# Editing a helical minibinder against NapD

The starting design was a 92-residue helical minibinder that lay across the β-strands and an adjoining loop of the NapD protein from Planctomycetota. All structures and outcomes here came from a prediction model, not from measurement, and real binding may differ.

Target sequence: MPTSGLVITFESEISDRDELLRLLRADPMITVGVVQDNKCAIVLESDSKQQDREYWEWIRSLAGVADLQVAFIGFEEGPESEPPA

Starting design: PSEEEEELFKKADKLFAKNKELREVFKKQVKRMAKGARSEEALEKLLEEAKKDARAVLEKMMEKGEADEEDVETAEALYEHFAGVLLNMLRN

Backbone model:
Amino acid sequence: MPTSGLVITFESEISDRDELLRLLRADPMITVGVVQDNKCAIVLESDSKQQDREYWEWIRSLAGVADLQVAFIGFEEGPESEPPA
Amino acid sequence: PSEEEEELFKKADKLFAKNKELREVFKKQVKRMAKGARSEEALEKLLEEAKKDARAVLEKMMEKGEADEEDVETAEALYEHFAGVLLNMLRN
Repeated sequence: MPTSGLVITFESEISDRDELLRLLRADPMITVGVVQDNKCAIVLESDSKQQDREYWEWIRSLAGVADLQVAFIGFEEGPESEPPA
Repeated sequence: PSEEEEELFKKADKLFAKNKELREVFKKQVKRMAKGARSEEALEKLLEEAKKDARAVLEKMMEKGEADEEDVETAEALYEHFAGVLLNMLRN
């Protein structure tokens, strides 16, 4: 299960940041961390590297999100996360 | 990510593939750092704790010949990198 660390930068004139945070907090794959000024740290635990990239694209597409920084890209759990052959 | 970041992430990927306990410690600690990075002082303590947890697992791996000191440097560098990003977030 890949784990990535991300920092979201909100637009400076965002009027619905609480709604965006609520949306992020509702997702079981997302851990929302510290919110400081117009930035928010999150940890994403997805099911695959493809799902990681889909989440990154989705977050970048949200109205009110100015930028998404990938602080680290976590490992994919190897063969242990797959059924035995 | 930069070429240096890609190199670090590739090294970390190889290391974390070796051991489930190391992966679980990493997931726990990055969540703790993200949630607890309210100040530079708090972040420094969380980083120190993360390094200690990782070293404890890595020392067990080294006793079995499964890891070496370069692997410790890799794990610490990954935590330090994330901490650096969080620190920059606090300052900017």

Binder helices 1 and 2 gathered around target Phe72, Ile73 and Phe75. Helix 2 continued over target Val43, Glu45 and Thr31 to a backbone hydrogen bond with target Val34, while helix 4 covered target Ala71, Ala41 and Val7. Each candidate was made by editing the best design so far, the incumbent, and was compared with it.

## Candidate 1: F9Q

With F9Q, the modelled likelihood of binding was about unchanged, so the incumbent stayed. In binder helix 1, Phe9 had rested against target Phe72 and Ile73. Glutamine gave up Phe72 but kept Ile73 and hydrogen-bonded to its backbone, perhaps an even trade.

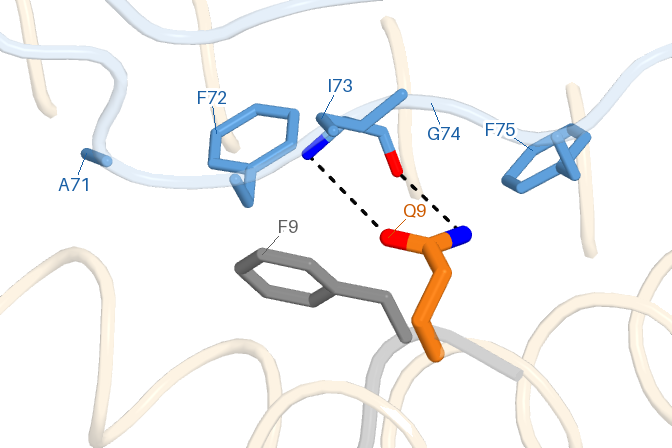
F9Q beside target Ala71 to Phe75, with the old side chain gray, the new one orange and the target's residues blue. Each close-up shows one of several predicted models, with close polar atoms joined by dashes; the text goes by what most predictions agree on, which may be fewer bonds.

## Candidate 2: F9Y, F16Q, K27P, A37T

Together, F9Y, F16Q, K27P and A37T made binding less likely by the model, and were dropped. Binder Tyr9 exchanged its contact with target Phe72 for a hydrogen bond to the Ala71 backbone. Binder Gln16 still met target Phe75, and Thr37, in a binder loop, only grazed target Val34. Binder Pro27 lost the salt bridge to target Glu77 and, lacking a backbone NH, may have strained helix 2. No single edit could be blamed.

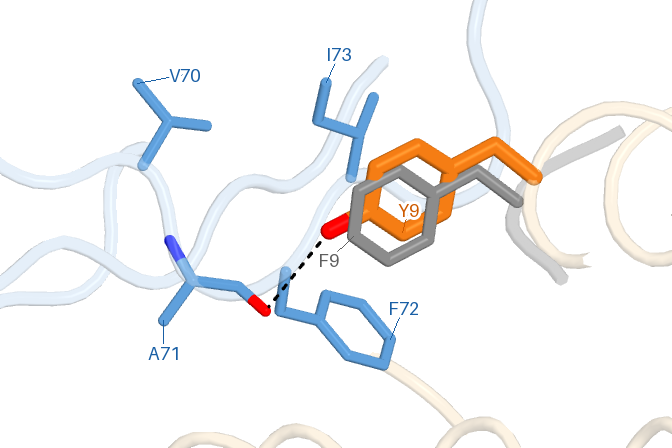
F9Y with target Val70, Ala71, Phe72 and Ile73.

## Candidate 3: F82Y

The model rated F82Y more likely to bind, and it became the incumbent. Tyr82 in binder helix 4 lay against target Ala71 and Phe72, just as phenylalanine had. The ring was preserved and the added hydroxyl had no evident partner, so the contacts did not explain the gain.

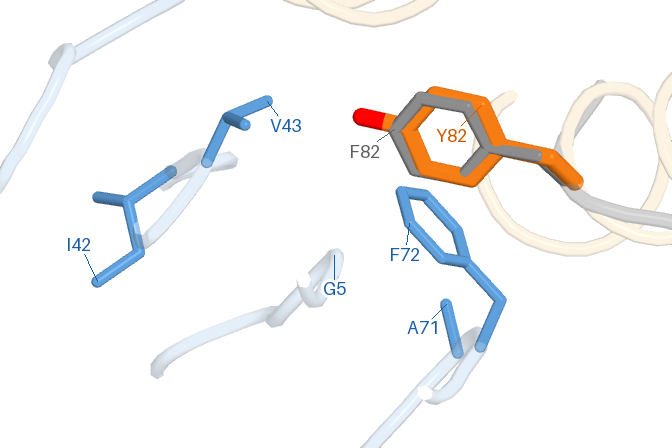
F82Y with target Gly5, Ile42, Val43, Ala71 and Phe72.

## Candidate 4: P1M, D13S, A17N, K27R

Combining P1M, D13S, A17N and K27R raised the predicted likelihood of binding, and all were carried forward. The binder's N-terminal Met1 reached target Ile73. In binder helix 1, Asp13 had touched target Phe75 and hydrogen-bonded to the Glu76 backbone; Ser13 bonded to the Gly74 backbone instead, while Asn17 took over Glu76. Binder Arg27 kept target Phe75 and added Thr3, but lacked the salt bridge to Glu77. Removing an aspartate near this acidic loop may have helped, although the credit belonged to the set.

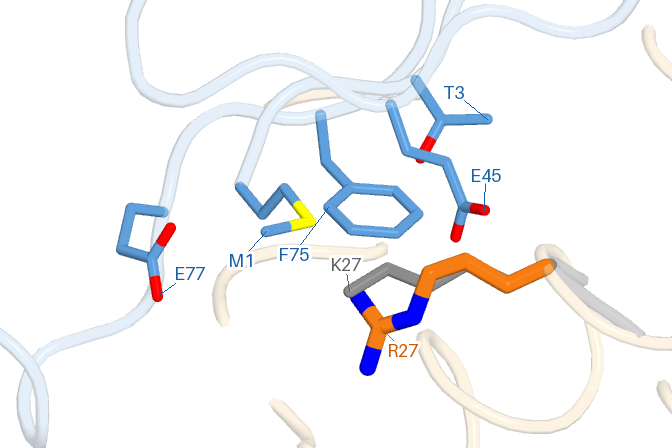
K27R with target Met1, Thr3, Glu45, Phe75 and Glu77.

## Candidate 5: F9Y, R27V, V85I, M89Q

A candidate carrying F9Y, R27V, V85I and M89Q was far less likely to bind, by the model, and was set aside. In binder helix 4, Met89 had spanned target Val7, Val34, Lys39 and Ala41. Polar Gln89 kept only Val7 and Lys39, plausibly a poor fit for this largely nonpolar patch. Binder Ile85 still touched target Ala71, and Tyr9 added a hydrogen bond to that residue's backbone. Binder Val27 met target Glu45 without a charge to complement it. These effects could not be separated.

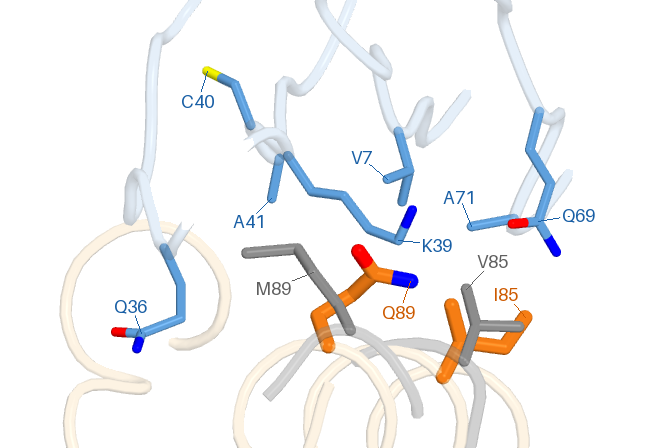
M89Q and V85I with target Val7, Gln36, Lys39, Cys40, Ala41, Gln69 and Ala71.

## Candidate 6: E6R, N17L

E6R with N17L was predicted to be more likely to bind and replaced the incumbent. Binder Leu17 traded asparagine's hydrogen bond to the target Glu76 backbone for packing against Phe75 and Glu77. Binder Arg6 only brushed target Pro83, and the binder's Met1 left target Ile73. Extra nonpolar cover for Phe75 could have helped, as could a more positive charge facing an acidic target, but neither edit was tested alone.

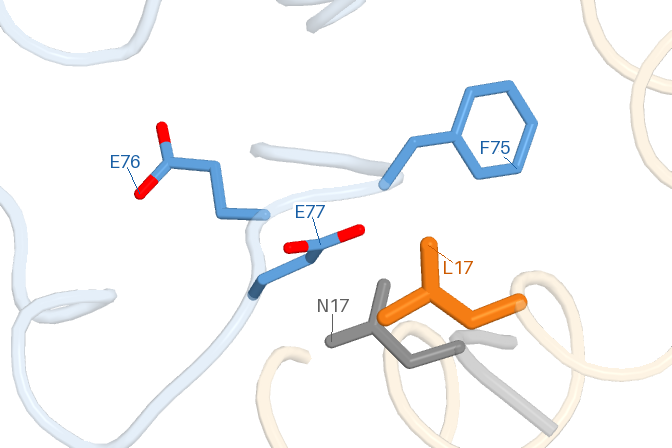
N17L with target Phe75, Glu76 and Glu77.

## Candidate 7: F26N

F26N lowered the modelled likelihood of binding and was not kept. Phe26 in binder helix 2 had touched both target Phe72 and Phe75, whereas the small, polar asparagine reached only Phe72. Binder Arg27 also lost target Thr3 and Phe75. Although new contacts formed elsewhere, the ring seemed important for joining the target's phenylalanines into one hydrophobic cluster.

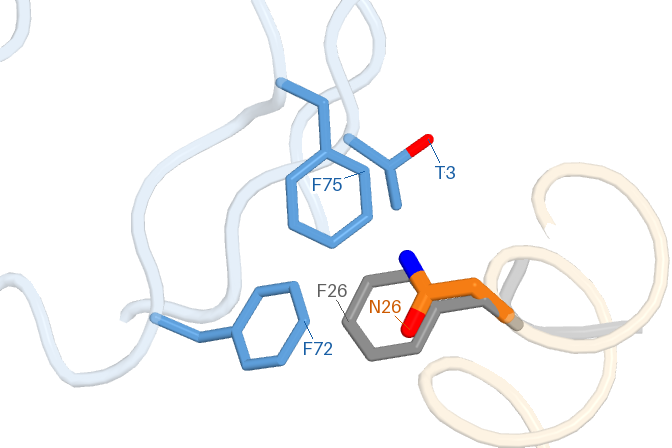
F26N with target Thr3, Phe72 and Phe75.

## Candidate 8: M89I

By the model, M89I was less likely to bind, and the incumbent stood. Isoleucine touched the same target residues as methionine: Val7, Val34, Lys39 and Ala41. Farther away, binder Phe9 lost target Ile73 and binder Arg27 lost target Phe75. The local contacts offered no explanation, though a branched side chain may have fitted less comfortably than flexible methionine and shifted the binder.

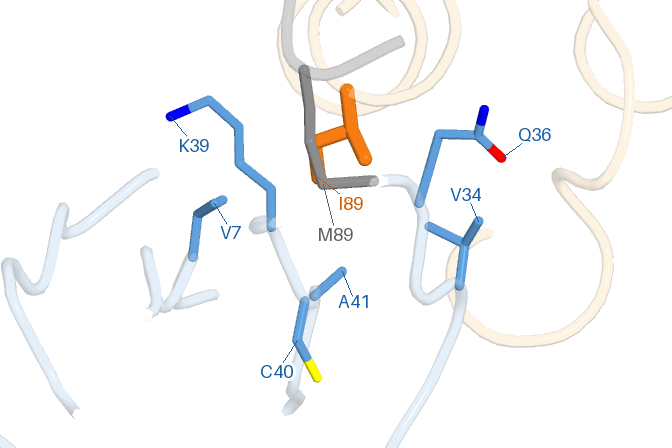
M89I with target Val7, Val34, Gln36, Lys39, Cys40 and Ala41.

## Candidate 9: A34N, N92K

The pair A34N and N92K reduced the predicted chance of binding and was discarded. Binder Asn34 kept the backbone hydrogen bond with target Val34, added bonds to the backbones of target Thr31 and Ile42, and pressed against Ala41, Ile42 and Val43. Meanwhile, binder Val30 lost target Val43 and binder Lys31 lost target Thr31. The binder's terminal Lys92 barely reached target Asp37. The larger residue at 34 may have displaced its neighbors, but its effect was not isolated.

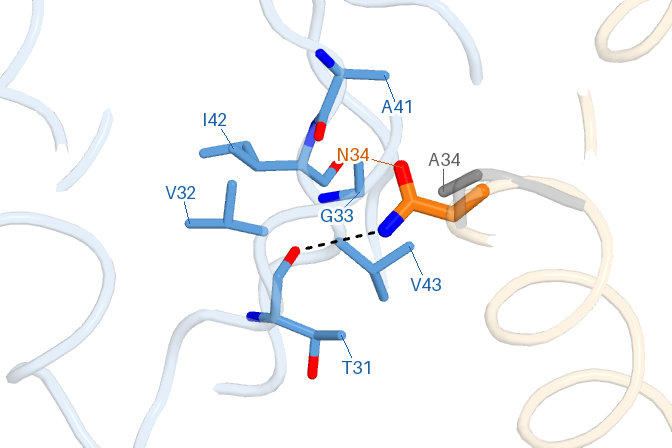
A34N with target Thr31, Val32, Gly33, Ala41, Ile42 and Val43.

## Candidate 10: F9Y

On its own, F9Y left the design less likely to bind in the model, so phenylalanine remained. Binder Tyr9 kept target Ile73, lost Phe72 and hydrogen-bonded to the Gly74 backbone. Glutamine had lost Phe72 without penalty in an earlier design, so that loss was an insufficient explanation. Accommodating the longer ring may have disturbed helix 2, where binder Arg27 lost target Thr3 and Phe75, and binder Val30 lost target Val43.

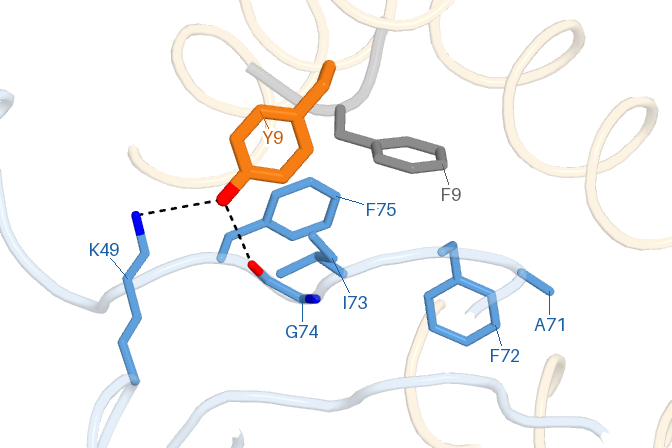
F9Y with target Lys49 and Ala71 to Phe75.

## Candidate 11: R27K, L86F

Binding became far less likely, by the model, with R27K and L86F, and neither was retained. In the incumbent, binder Arg27 lay against target Thr3 and Phe75 and formed a salt bridge with Glu45; lysine kept only glancing contacts. In binder helix 4, Phe86 pressed on target Gly5 and Ala41, where leucine had merely grazed Ala41, and binder Val30 lost target Phe72. Since lysine had reached Phe75 in the starting design, crowding by the new ring may have contributed.

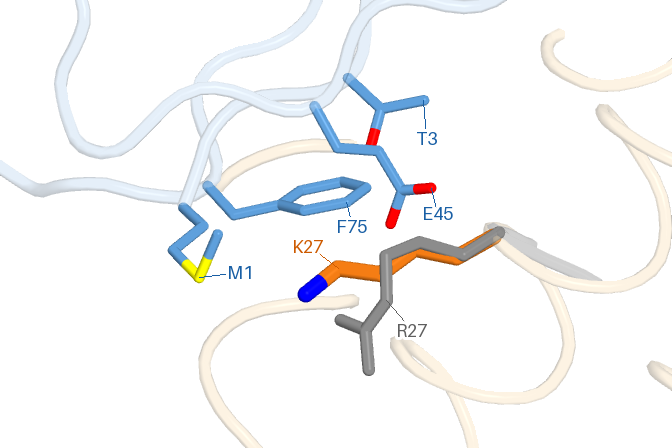
R27K with target Met1, Thr3, Glu45 and Phe75.

## Candidate 12: R23N, K31N, K35R, A37E

R23N, K31N, K35R and A37E together were predicted to be far less likely to bind, leaving the incumbent in place. Binder Asn31 kept target Val43 but lost Thr31 and the salt bridge to Glu45. Binder Asn23 no longer reached target Phe75, and binder Phe16 and Phe26 lost it too. Binder Arg35 preserved the contact with target Thr31, while Glu37 made no steady contact. Shortening the long, basic side chains of helix 2 probably cost both packing and charge complementarity.

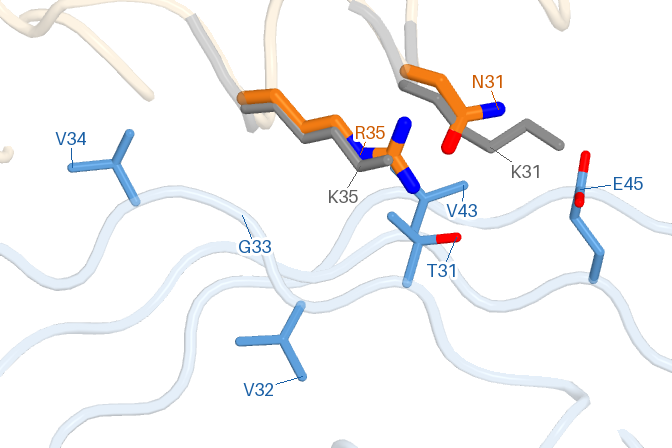
K31N and K35R with target Thr31, Val32, Gly33, Val34, Val43 and Glu45.

## Candidate 13: F16Y, L17K, R38Y, L86F

The model judged the combination of F16Y, L17K, R38Y and L86F far less likely to bind, and it was dropped. Binder Tyr16 still met target Phe75, but Lys17 barely reached Phe75 or Glu77, and binder Arg23 and Arg27 lost Phe75. Binder Tyr38 only skimmed target Val34, while Phe86 again pressed on target Ala41. Looser packing around Phe75 and bulk at 86 were both plausible causes.

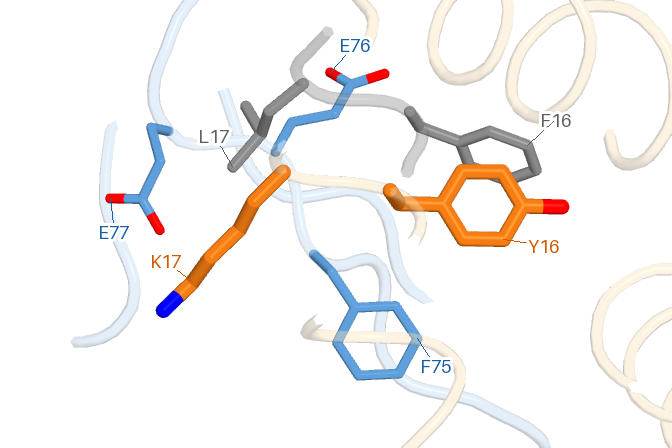
L17K and F16Y with target Phe75, Glu76 and Glu77.

## Candidate 14: R38Y

R38Y alone left binding about as likely as before, by the model, and the incumbent was retained. At this binder loop position, arginine and tyrosine both only brushed target Val34. The indifference suggested that the previous candidate's decline came mainly from its other edits.

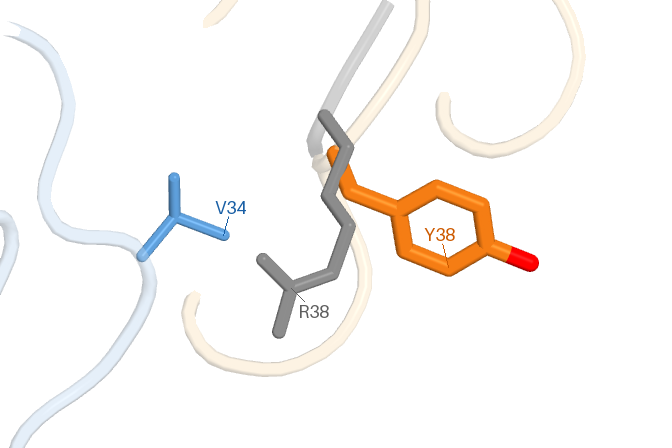
R38Y with target Val34.

## Candidate 15: V30I, G36A, A37R, M89I

With V30I, G36A, A37R and M89I, the predicted likelihood of binding fell steeply, and the edits were rejected. Binder Ile30 kept target Val43 and Phe72, and Ala36 remained peripheral. Binder Arg37 packed against target Val34 but came near target Arg25, a possible source of repulsion. Binder Ile89 lost target Ala41. M89I alone had caused a smaller decline, so the other edits probably added to it.

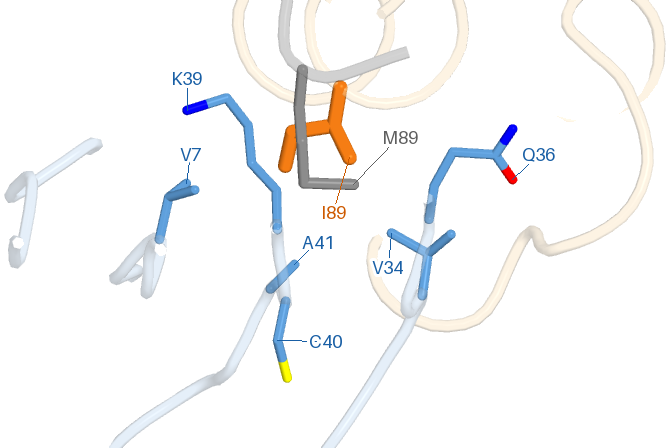
M89I with target Val7, Val34, Gln36, Lys39, Cys40 and Ala41.

## Candidate 16: K35M, L78W

K35M with L78W gave a design less likely to bind, according to the model, and the incumbent held. Binder Met35 touched target Thr31 as lysine had, but without a positive charge. In binder helix 4, Trp78 lay against target Phe72, which leucine had scarcely reached. Binder Arg27 lost its salt bridge to target Glu45, which may have outweighed the added packing.

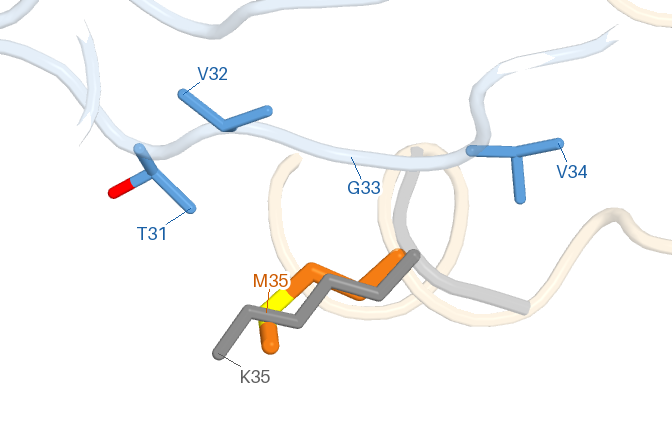
K35M with target Thr31, Val32, Gly33 and Val34.

## The final design

Candidate 6 was the best overall, carrying P1M, E6R, D13S, A17L, K27R and F82Y relative to the start. By the model, it was far more likely to bind than the starting design, and its interface was predicted with confidence.

Final sequence: MSEEERELFKKASKLFLKNKELREVFRKQVKRMAKGARSEEALEKLLEEAKKDARAVLEKMMEKGEADEEDVETAEALYEHYAGVLLNMLRN

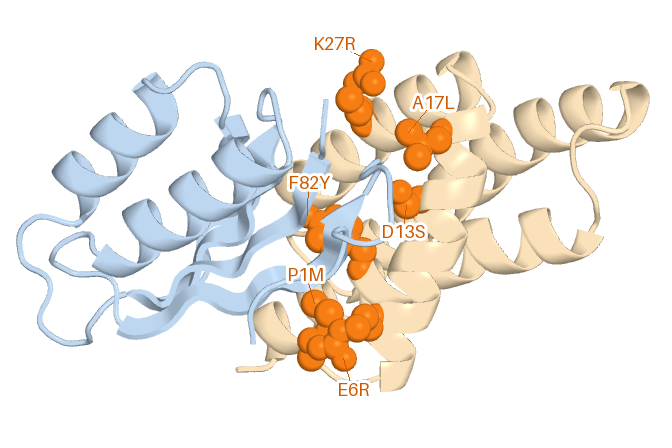
The final complex, with the target pale blue, the binder pale orange and the side chains that differ from the start as orange spheres.

## What this target wants from a binder

The predictions favored a hydrophobic cluster around target Phe72, Ile73 and Phe75, built from binder Phe9, Phe16, Leu17, Phe26 and Val30. The ring at 26 had the most direct support, whereas position 9 also tolerated glutamine. Along helix 2, the favored design used long, basic side chains: binder Arg23 against target Phe75, and binder Arg27 and Lys31 paired with target Glu45. Small Ala34 of the binder sat backbone to backbone with target Val34.

In helix 4, the predictions favored tyrosine at 82 over target Ala71 and Phe72, flanked by binder His81 and Val85, and unbranched, nonpolar methionine at 89 over target Val7, Val34, Lys39 and Ala41.

Single edits argued against tyrosine at 9, asparagine at 26 and isoleucine at 89. Combined edits, less decisively, argued against enlarging binder positions 34, 78 and 86, shortening the basic residues of helix 2, or placing a positive charge near target Arg25. New hydrogen bonds or extra packing were often not favored when established contacts elsewhere were lost.